# Shaping a minibinder for a heptose bisphosphate phosphatase

The target was D,D-heptose 1,7-bisphosphate phosphatase from Actinomycetota: MPNRDRPAAVLFDRDGTLIADVPYNRDPDLVAPLPGARHALDRLRWAGVPVGVVTNQSGVARGLIQTRELRRVHARVEELLGPFDVWAVCPHDEDDGCGCRKPAPGLVFRAAAVLGVSARDCVLIGDIGRDVEAARAAGARGILVPTAQTLAREIQDAQEVAHDLADAVDRALRPRPPASGTARERAAAARAARERAARPESEALP

The starting design was a 69-residue minibinder: MSEEEVEKLKLLAAADDLAISADEAGDDELYDKIERWVRKNYDKYELHIFVAKASKEDLEKLLKILEEE

A model of the two together, with the target as the first chain:
């Protein structure tokens, strides 16, 4: 019997989740893994859980990053963080009307299809609201790992908020919680995440 | 998603994997051939997806297709 407590796959946003956010990065030498990223991925690999990346890269549509340059950046990511079982990349601008640019669910659906799993059995881990929204739209589980750039309302609106990637992986390897969680539970999780990440003075709402 | 749609998506992933290998090898002719094939066979709104290592089966299928072009 498959382990019902394990997801079929865990998908990650790239920028602000696995690596430092360098806008429109086309230079492999600027790839910088975030703390704990390699260990989080290796825990999933050791558990036999496929890992993937789902990322919006509008720099391609805007002519700021050539596809060849993006492939080189992603090869460097794999040198530093190990291989991924799938990459799902949206190259479109937000005005292109595609179905794949997060918060639309298309990247989650396509990653799941390539892996041979159901999207609803996947977890998407990311640092901003559109990651969680893409997961919800696909029926997948979303877990937010806030950064300094994550908006207070994004933390408040997320079903699950983890304080770092290690916590996100711990959560991903446990059964999905009830869909709506209590307001108290959501507020407590958001407060804990802010205390660990930094103290944005004006964005802490109970 | 139909079996045909999944097959087409897997071939796109194989094309990306092969393009990475061609670039690393400095094989610009192969790289450009892959890019032309992708542009011809996939709508601009379709994803660029690549798998870190495509299956041997998918790579062989793609290479056979590219020979015919």
């Amino acid at each position: 019997m498959p382990n019902r407590d394990r997801p079929a796959a865990v998908l990650f946003d790239r920028d602000g989740t696995l690596i430092a956010d360098v806008p429109y990065n086309r230079d492999p030498d600027l790839v910088a893994p975030l703390p704990g990223a390699r260990h989080a991925l290796d825990r999933l690999r050791w558990a036999g859980v496929p890992v993937g990346v789902v990322t919006n890269q509008s720099g391609v549509a805007r002519g700021l990053i050539q596809t060849r340059e993006l492939r080189r950046v992603h090869a460097r990511v794999e040198e530093l963080l190990g291989p991924f079982d799938v990459w799902a990349v949206c190259p479109h601008d937000e005005d292109d009307g595609c179905g794949c640019r997060k918060p639309a669910p298309g990247l989650v659906f396509r990653a799941a299809a390539v892996l041979g799993v159901s999207a609803r059995d996947c977890v998407l881990i990311g640092d901003i609201g559109r990651d969680v929204e893409a997961a919800r739209a696909a029926g997948a589980r979303g877990i937010l790992v806030p950064t300094a750039q994550t908006l207070a309302r994004e933390i408040q609106d997320a079903q699950e908020v983890a304080h770092d990637l290690a916590d996100a992986v711990d959560r991903a390897l446990r059964p999905r919680p009830p869909a709506s969680g209590t307001a108290r539970e959501r507020a407590a999780a958001a407060r804990a995440a802010r205390e660990r990440a930094a103290r944005p003075e004006s964005e802490a709402l109970p | 998603m139909s079996e045909e749609e999944v097959e087409k998506l897997k071939l796109l992933a194989a094309a990306d994997d092969l393009a990475i290998s061609a670039d690393e090898a400095g094989d610009d002719e192969l790289y450009d051939k892959i890019e032309r094939w992708v542009r011809k066979n996939y709508d601009k709104y379709e994803l660029h997806i690549f798998v870190a290592k495509a299956s041997k089966e998918d790579l062989e299928k793609l290479l056979k297709i590219l020979e015919e072009e």

The site had three parts. Target Arg68, Arg71 and Arg72 formed a basic patch facing two binder helices. A target strand carrying Trp87 and Val89 paired with a short binder strand. Nearby, target Arg110 and a loop around His92 offered further contacts. In what follows, residues numbered 60 or higher are the target's, and the rest are the binder's.

All structures and outcomes were computed rather than measured. Each candidate was built from, and compared with, the best design so far, called the baseline.

## Arg110 and the His92 loop

The first candidate changed binder leucine 9 to aspartate. In the first helix, Leu9 had rested against target Arg110. The predicted effect on affinity was detrimental, and the swap was dropped. Asp9 formed a salt bridge with the same arginine, which suggested that a charge pair here did not repay the loss of nonpolar packing.

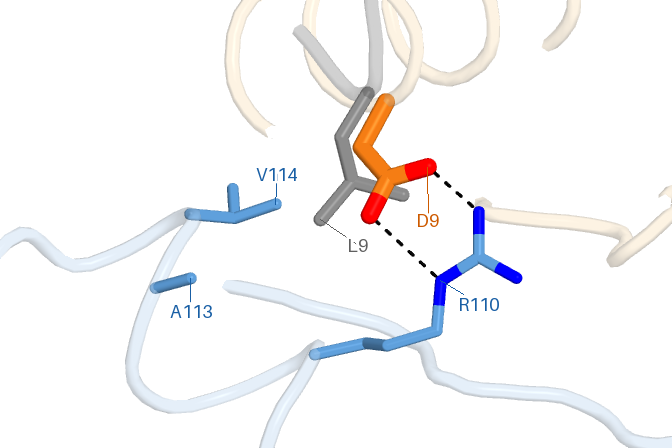
Leucine 9 to aspartate beside target Arg110, Ala113 and Val114, with the old side chain gray, the new one orange and target residues blue. These views use one predicted model apiece and draw its polar contacts as dashes; the description keeps to bonds found in a majority of the models.

Next came leucine 47 to proline, at a binder loop position that had only grazed target Arg110. This was best thought of as a neutral swap for predicted binding, so the baseline stood. Pro47 packed against target Cys100, Leu107 and Arg110, and binder Glu46 gained a salt bridge to Arg110. The contacts did not explain the lack of gain.

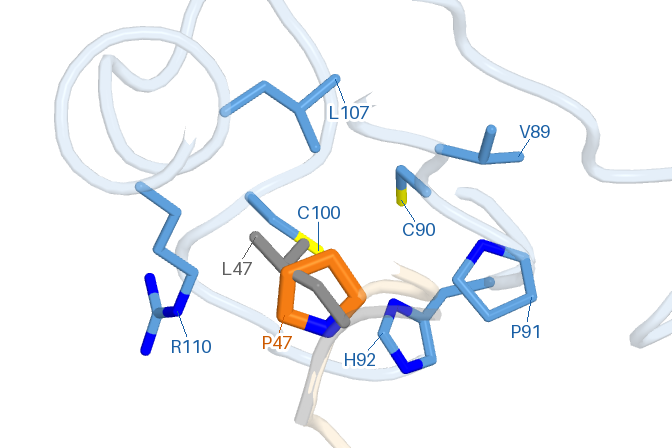
Leucine 47 to proline near target Cys100, Leu107 and Arg110.

In the same loop, lysine 44 to histidine replaced a residue whose backbone hydrogen-bonded to target His92. Introduced into this binder, it had essentially no effect on modelled binding and was not kept. His44 made the same bond, as suited a contact that did not use the side chain.

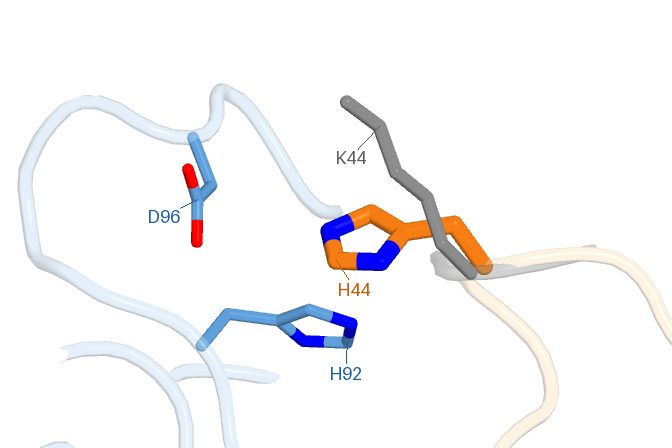
Lysine 44 to histidine beside target His92 and Asp96.

## The basic patch and the paired strands

One candidate combined isoleucine 20 to valine, aspartate 28 to glutamate and histidine 48 to lysine. Ile20 had touched target Arg71, Asp28 had paired with Arg68, and His48 had lain against Pro91 while sharing a backbone hydrogen bond with Val89. The variant was predicted to be affinity-preserving, and the baseline stayed. Val20 and Glu28 kept their partners. Lys48 held the strand bond and traded Pro91 for Thr67, but brought its positive charge near Arg71. Small gains and costs may have cancelled.

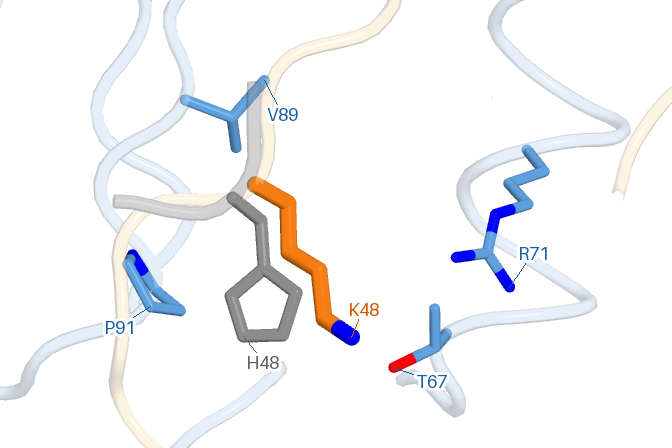
Histidine 48 to lysine among target Thr67, Arg71, Val89 and Pro91.

Another changed aspartate 16 to alanine, leucine 47 to isoleucine and phenylalanine 50 to arginine. Asp16 had formed a salt bridge with target Arg71, Leu47 had brushed Arg110, and Phe50 had packed against His74 and Trp87. Predicted affinity fell sharply relative to the baseline, and the set was discarded. Ala16 hardly reached Arg71, while Ile47 gained contacts with Ala88, Val89, Leu107 and Arg110. Arg50 kept the packing and backbone bond with Trp87 and paired with Glu78, but left His74. Losing a polar partner for Arg71, or the aromatic ring, may have outweighed the additions.

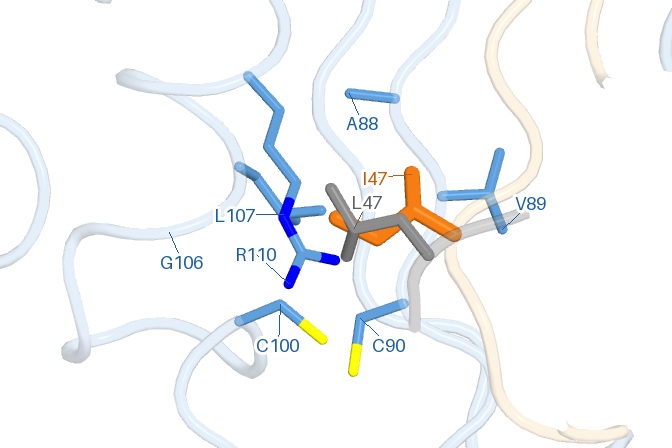
Leucine 47 to isoleucine near target Ala88, Val89, Leu107 and Arg110.

The next swaps were aspartate 16 to asparagine, aspartate 28 to glutamate and isoleucine 49 to valine. The aspartates had paired with target Arg71 and Arg68, respectively, and Ile49 had leaned on Arg110. The set amounted to an upgrade to predicted binding and became the baseline. All three partners were retained, with Asn16 now hydrogen-bonding to Arg71. A neutral amide may have sufficed because binder Glu35 already supplied a countercharge, but such similar contacts did not reveal the source of the gain.

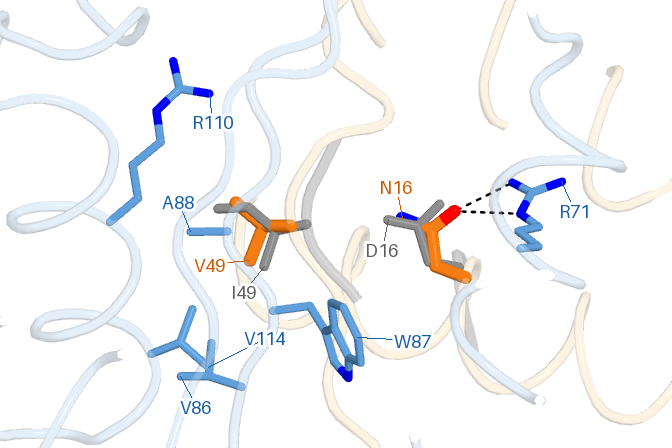
Isoleucine 49 to valine and aspartate 16 to asparagine, with target Arg71, Trp87 and Arg110.

The first helix then received lysine 10 to leucine, asparagine 16 to methionine and alanine 19 to leucine. Lys10 had skimmed target Val114, while Asn16 and Ala19 had both met Arg71. Together, the swaps severely impaired predicted binding and were rejected. The binder could not be placed reliably, leaving no new contacts to read. Two larger nonpolar side chains may have crowded Arg71.

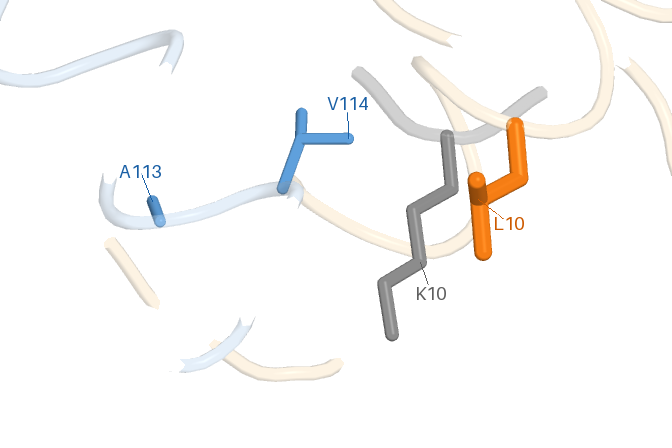
Lysine 10 to leucine beside target Ala113 and Val114.

Isoleucine 20 to leucine came with histidine 48 to leucine and alanine 52 to serine. Ile20 had contacted target Arg71, His48 had contacted Val89 and Pro91, and Ala52 had lightly touched Glu78 and the Pro83 to Asp85 loop. This candidate was computed to be affinity-enhancing, and all three swaps were carried forward. Leu20 added Ala75, and Leu48 added Val60 and Thr67 while keeping the strand bond. Ser52 sat against Pro83 and hydrogen-bonded to the Phe84 backbone. Broader packing and the new bond were both plausible contributors.

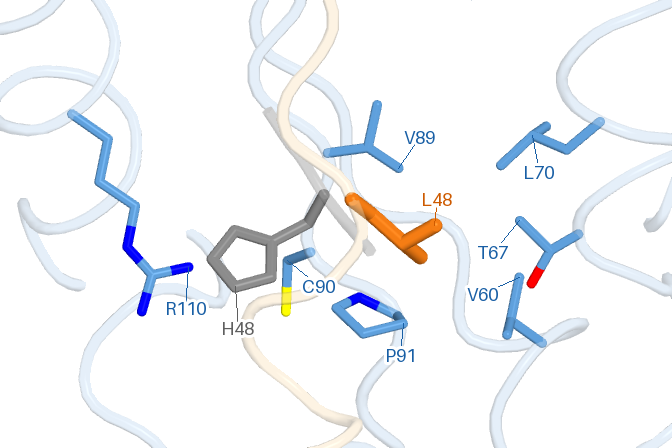
Histidine 48 to leucine among target Val60, Thr67, Val89 and Pro91.

## The binder strand and its flanking loops

Leucine 47 to proline was tried on this baseline, where Leu47 had no lasting target contact. Predicted affinity rose, and Pro47 joined the baseline. As before, it nestled against target Cys100, Leu107 and Arg110, and binder Glu46 paired with Arg110. Binder Lys44 gained a backbone bond to His92, while Leu48 lost its packing against Val89. Proline restricts the backbone and may have steadied the loop. Since the same swap had earlier been neutral, its benefit apparently depended on the intervening changes.

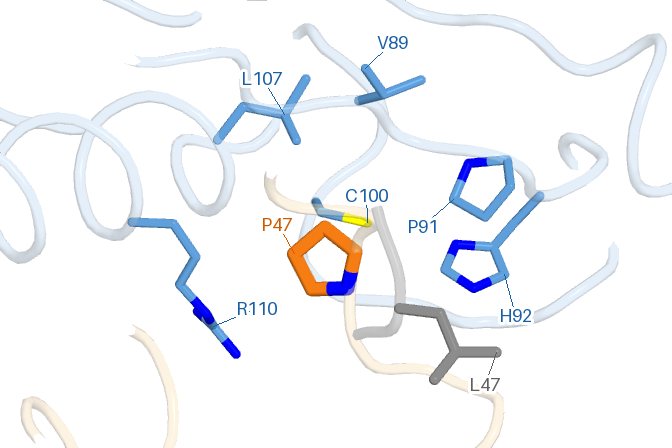
Leucine 47 to proline near target Cys100, Leu107 and Arg110, with the old binder laid onto the new pose.

The following candidate changed leucine 20 to isoleucine, proline 47 to leucine and leucine 48 to phenylalanine. Leu20 had touched target Arg71 and Ala75; Pro47, Cys100, Leu107 and Arg110; and Leu48, Pro91 and the Val89 backbone. This counted as a large downgrade to expected binding and was set aside. Ile20 lost Ala75, Leu47 made no persistent contact, and Phe48 lay against Val89 without the strand bond. The hydrogen bonds from binder Lys44 and Ser52 also vanished, suggesting that the whole segment sat less snugly.

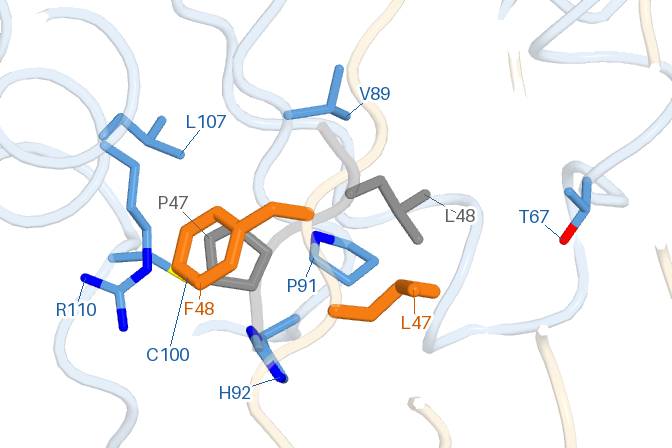
Leucine 48 to phenylalanine and proline 47 to leucine, with target Val89, Pro91, Leu107 and Arg110.

Serine 21 to alanine accompanied tyrosine 45 to glycine and valine 51 to serine. Ser21 had lacked a regular partner, Tyr45 had rested on target Asp96, and Val51 had grazed Asp85 and Val114. Once introduced, they left modelled binding about the same and were not adopted. Ala21 remained uninvolved, and Gly45 made only glancing contacts. Ser51 bonded to the Asp85 backbone as Ser52 lost its bond to Phe84. Binder Lys53 gained packing against Pro83 and Asp85, and Asn16 a backbone bond to Arg71, perhaps balancing the losses.

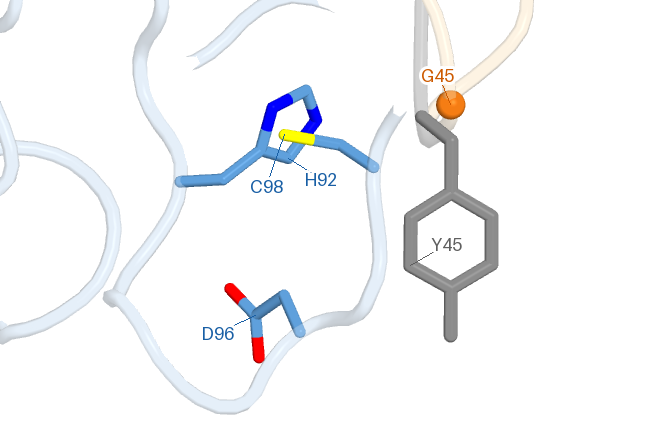
Tyrosine 45 to glycine beside target His92, Asp96 and Cys98.

## Along the first helix and across to the strand

Lysine 10 to arginine replaced a binder residue that now packed against target Val114. The variant was classed as affinity-preserving in the prediction, and Lys10 stayed. Arg10 kept the positive charge but scarcely reached Val114, suggesting that this contact mattered little.

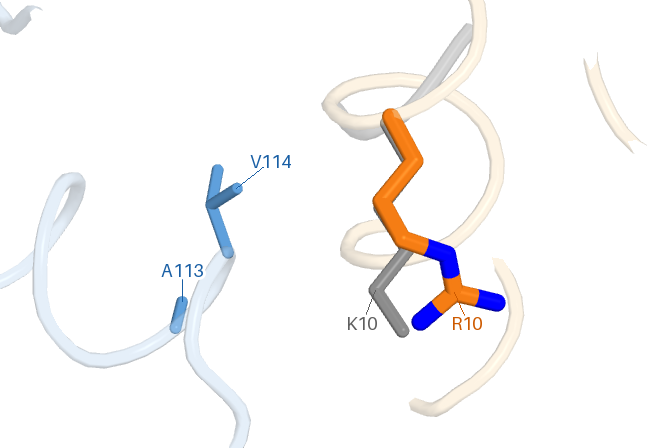
Lysine 10 to arginine beside target Ala113 and Val114.

Asparagine 16 to tryptophan was combined with lysine 44 to glutamate and tyrosine 45 to histidine. The old residues had contacted target Arg71, His92 and Asp96, respectively. Computed affinity fell far below the baseline, which was retained. No dependable arrangement of the complex emerged. A bulky ring beside Arg71 was one possible cause, though the loop swaps could not be excluded.

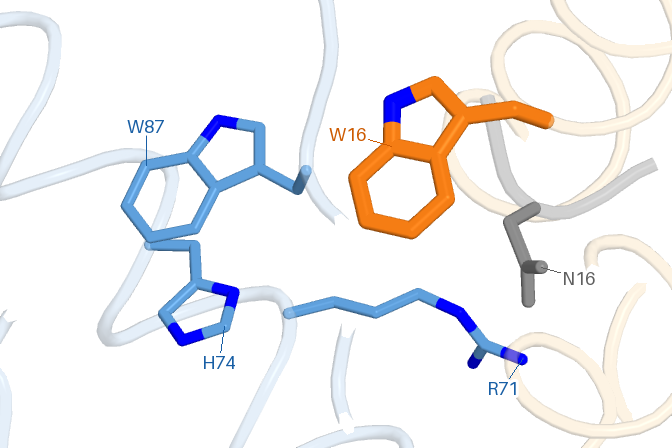
Asparagine 16 to tryptophan near target Arg71, His74 and Trp87, with the variant laid onto the earlier pose.

Another candidate carried leucine 9 to lysine, aspartate 23 to serine and glutamate 46 to asparagine. Leu9 had packed against target Arg110 and Val114, Asp23 had paired with Arg68 and Arg72, and Glu46 with Arg110. The expected effect on affinity was strongly detrimental, and none was kept. The binder's placement became uncertain. Removing two acids and adding a base probably suited this arginine-rich surface poorly.

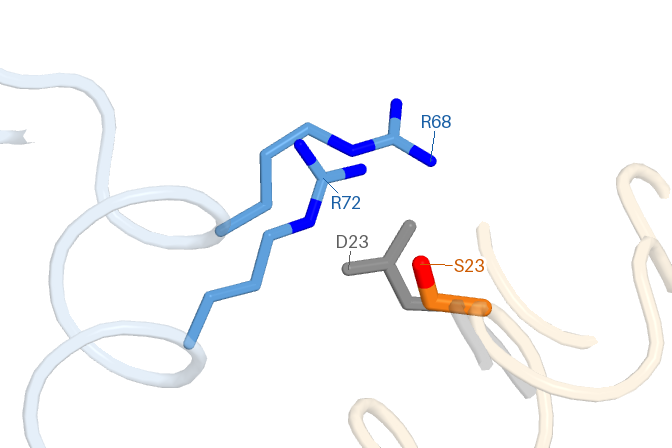
Aspartate 23 to serine near target Arg68 and Arg72, with the variant laid onto the earlier pose.

Glutamate 24 to serine went with leucine 48 to valine and serine 52 to lysine. Glu24 had brushed target Ala75, Leu48 had met Val89 and Pro91, and Ser52 had bonded to the Phe84 backbone. The set was a downgrade to modelled binding and was dropped. Ser24 found no consistent partner, Val48 kept the strand bond but lost Pro91, and Lys52 exchanged the hydrogen bond for packing against Glu78 and Pro83. Binder Pro47 lost Leu107, and Phe50 lost Arg71 and Val89, pointing to looser packing around the strand.

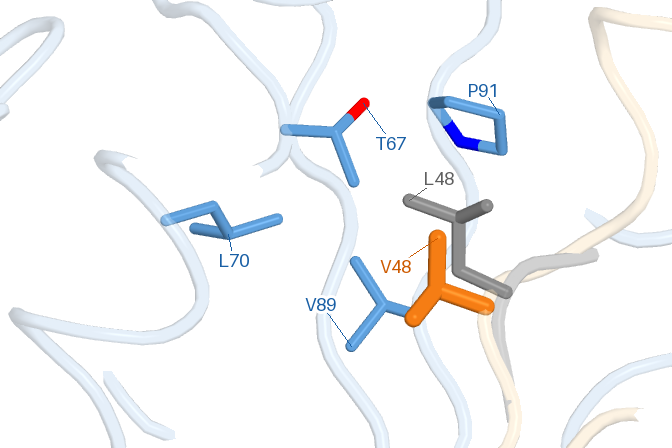
Leucine 48 to valine among target Thr67, Leu70, Val89 and Pro91.

Alanine 19 to valine enlarged a binder side chain that had sat against target Arg71. Introduced alone, it greatly impaired predicted binding, so Ala19 remained. The binder took a different pose, in which the Val19 backbone hydrogen-bonded to Arg71. The original fit probably left room for little more than a methyl group, consistent with the earlier candidate containing Leu19.

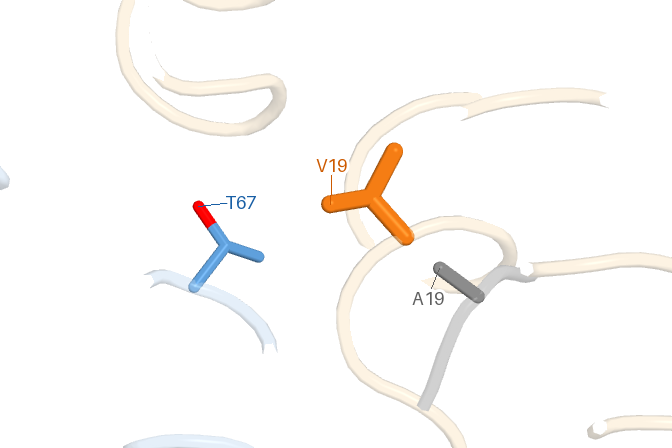
Alanine 19 to valine with target Thr67, the old binder laid onto the new pose.

## The whole interface

The best design was the baseline established when Pro47 was adopted: MSEEEVEKLKLLAAANDLALSADEAGDEELYDKIERWVRKNYDKYEPLVFVSKASKEDLEKLLKILEEE

It carried Asn16, Leu20, Glu28, Pro47, Leu48, Val49 and Ser52. It was predicted to bind far better than the start, with a confidently modelled interface.

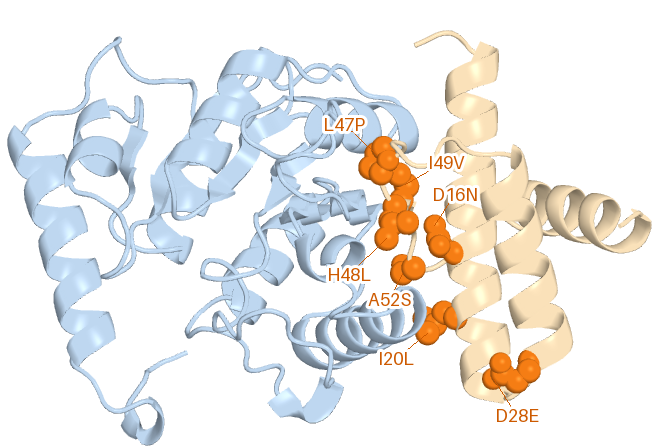
The final complex, with the target pale blue, the binder pale orange and side chains that differ from the start as orange spheres.

At the target's basic patch, the predictions favored a binder with acids at 23, 28 and 35, and with Tyr31 and Leu20 lying against the arginines. They also favored a tiny side chain at 19 and a compact polar one at 16. Alanine, methionine and tryptophan at 16 all appeared in much poorer candidates, though never alone.

Along the target strand, the favored design kept backbone bonds from binder positions 48 and 50 to Val89 and Trp87, with leucine at 48, an aromatic ring at 50 and a small hydrogen-bonding residue at 52. These preferences came from combined swaps. Around target Arg110, single swaps supported nonpolar Leu9 and, in the improved background, Pro47, which came with a salt bridge from Glu46.

The predictions argued against adding bulk at 16 or 19, stripping away the acids at 23 and 46, putting charge at 9, or disturbing the strand pairing.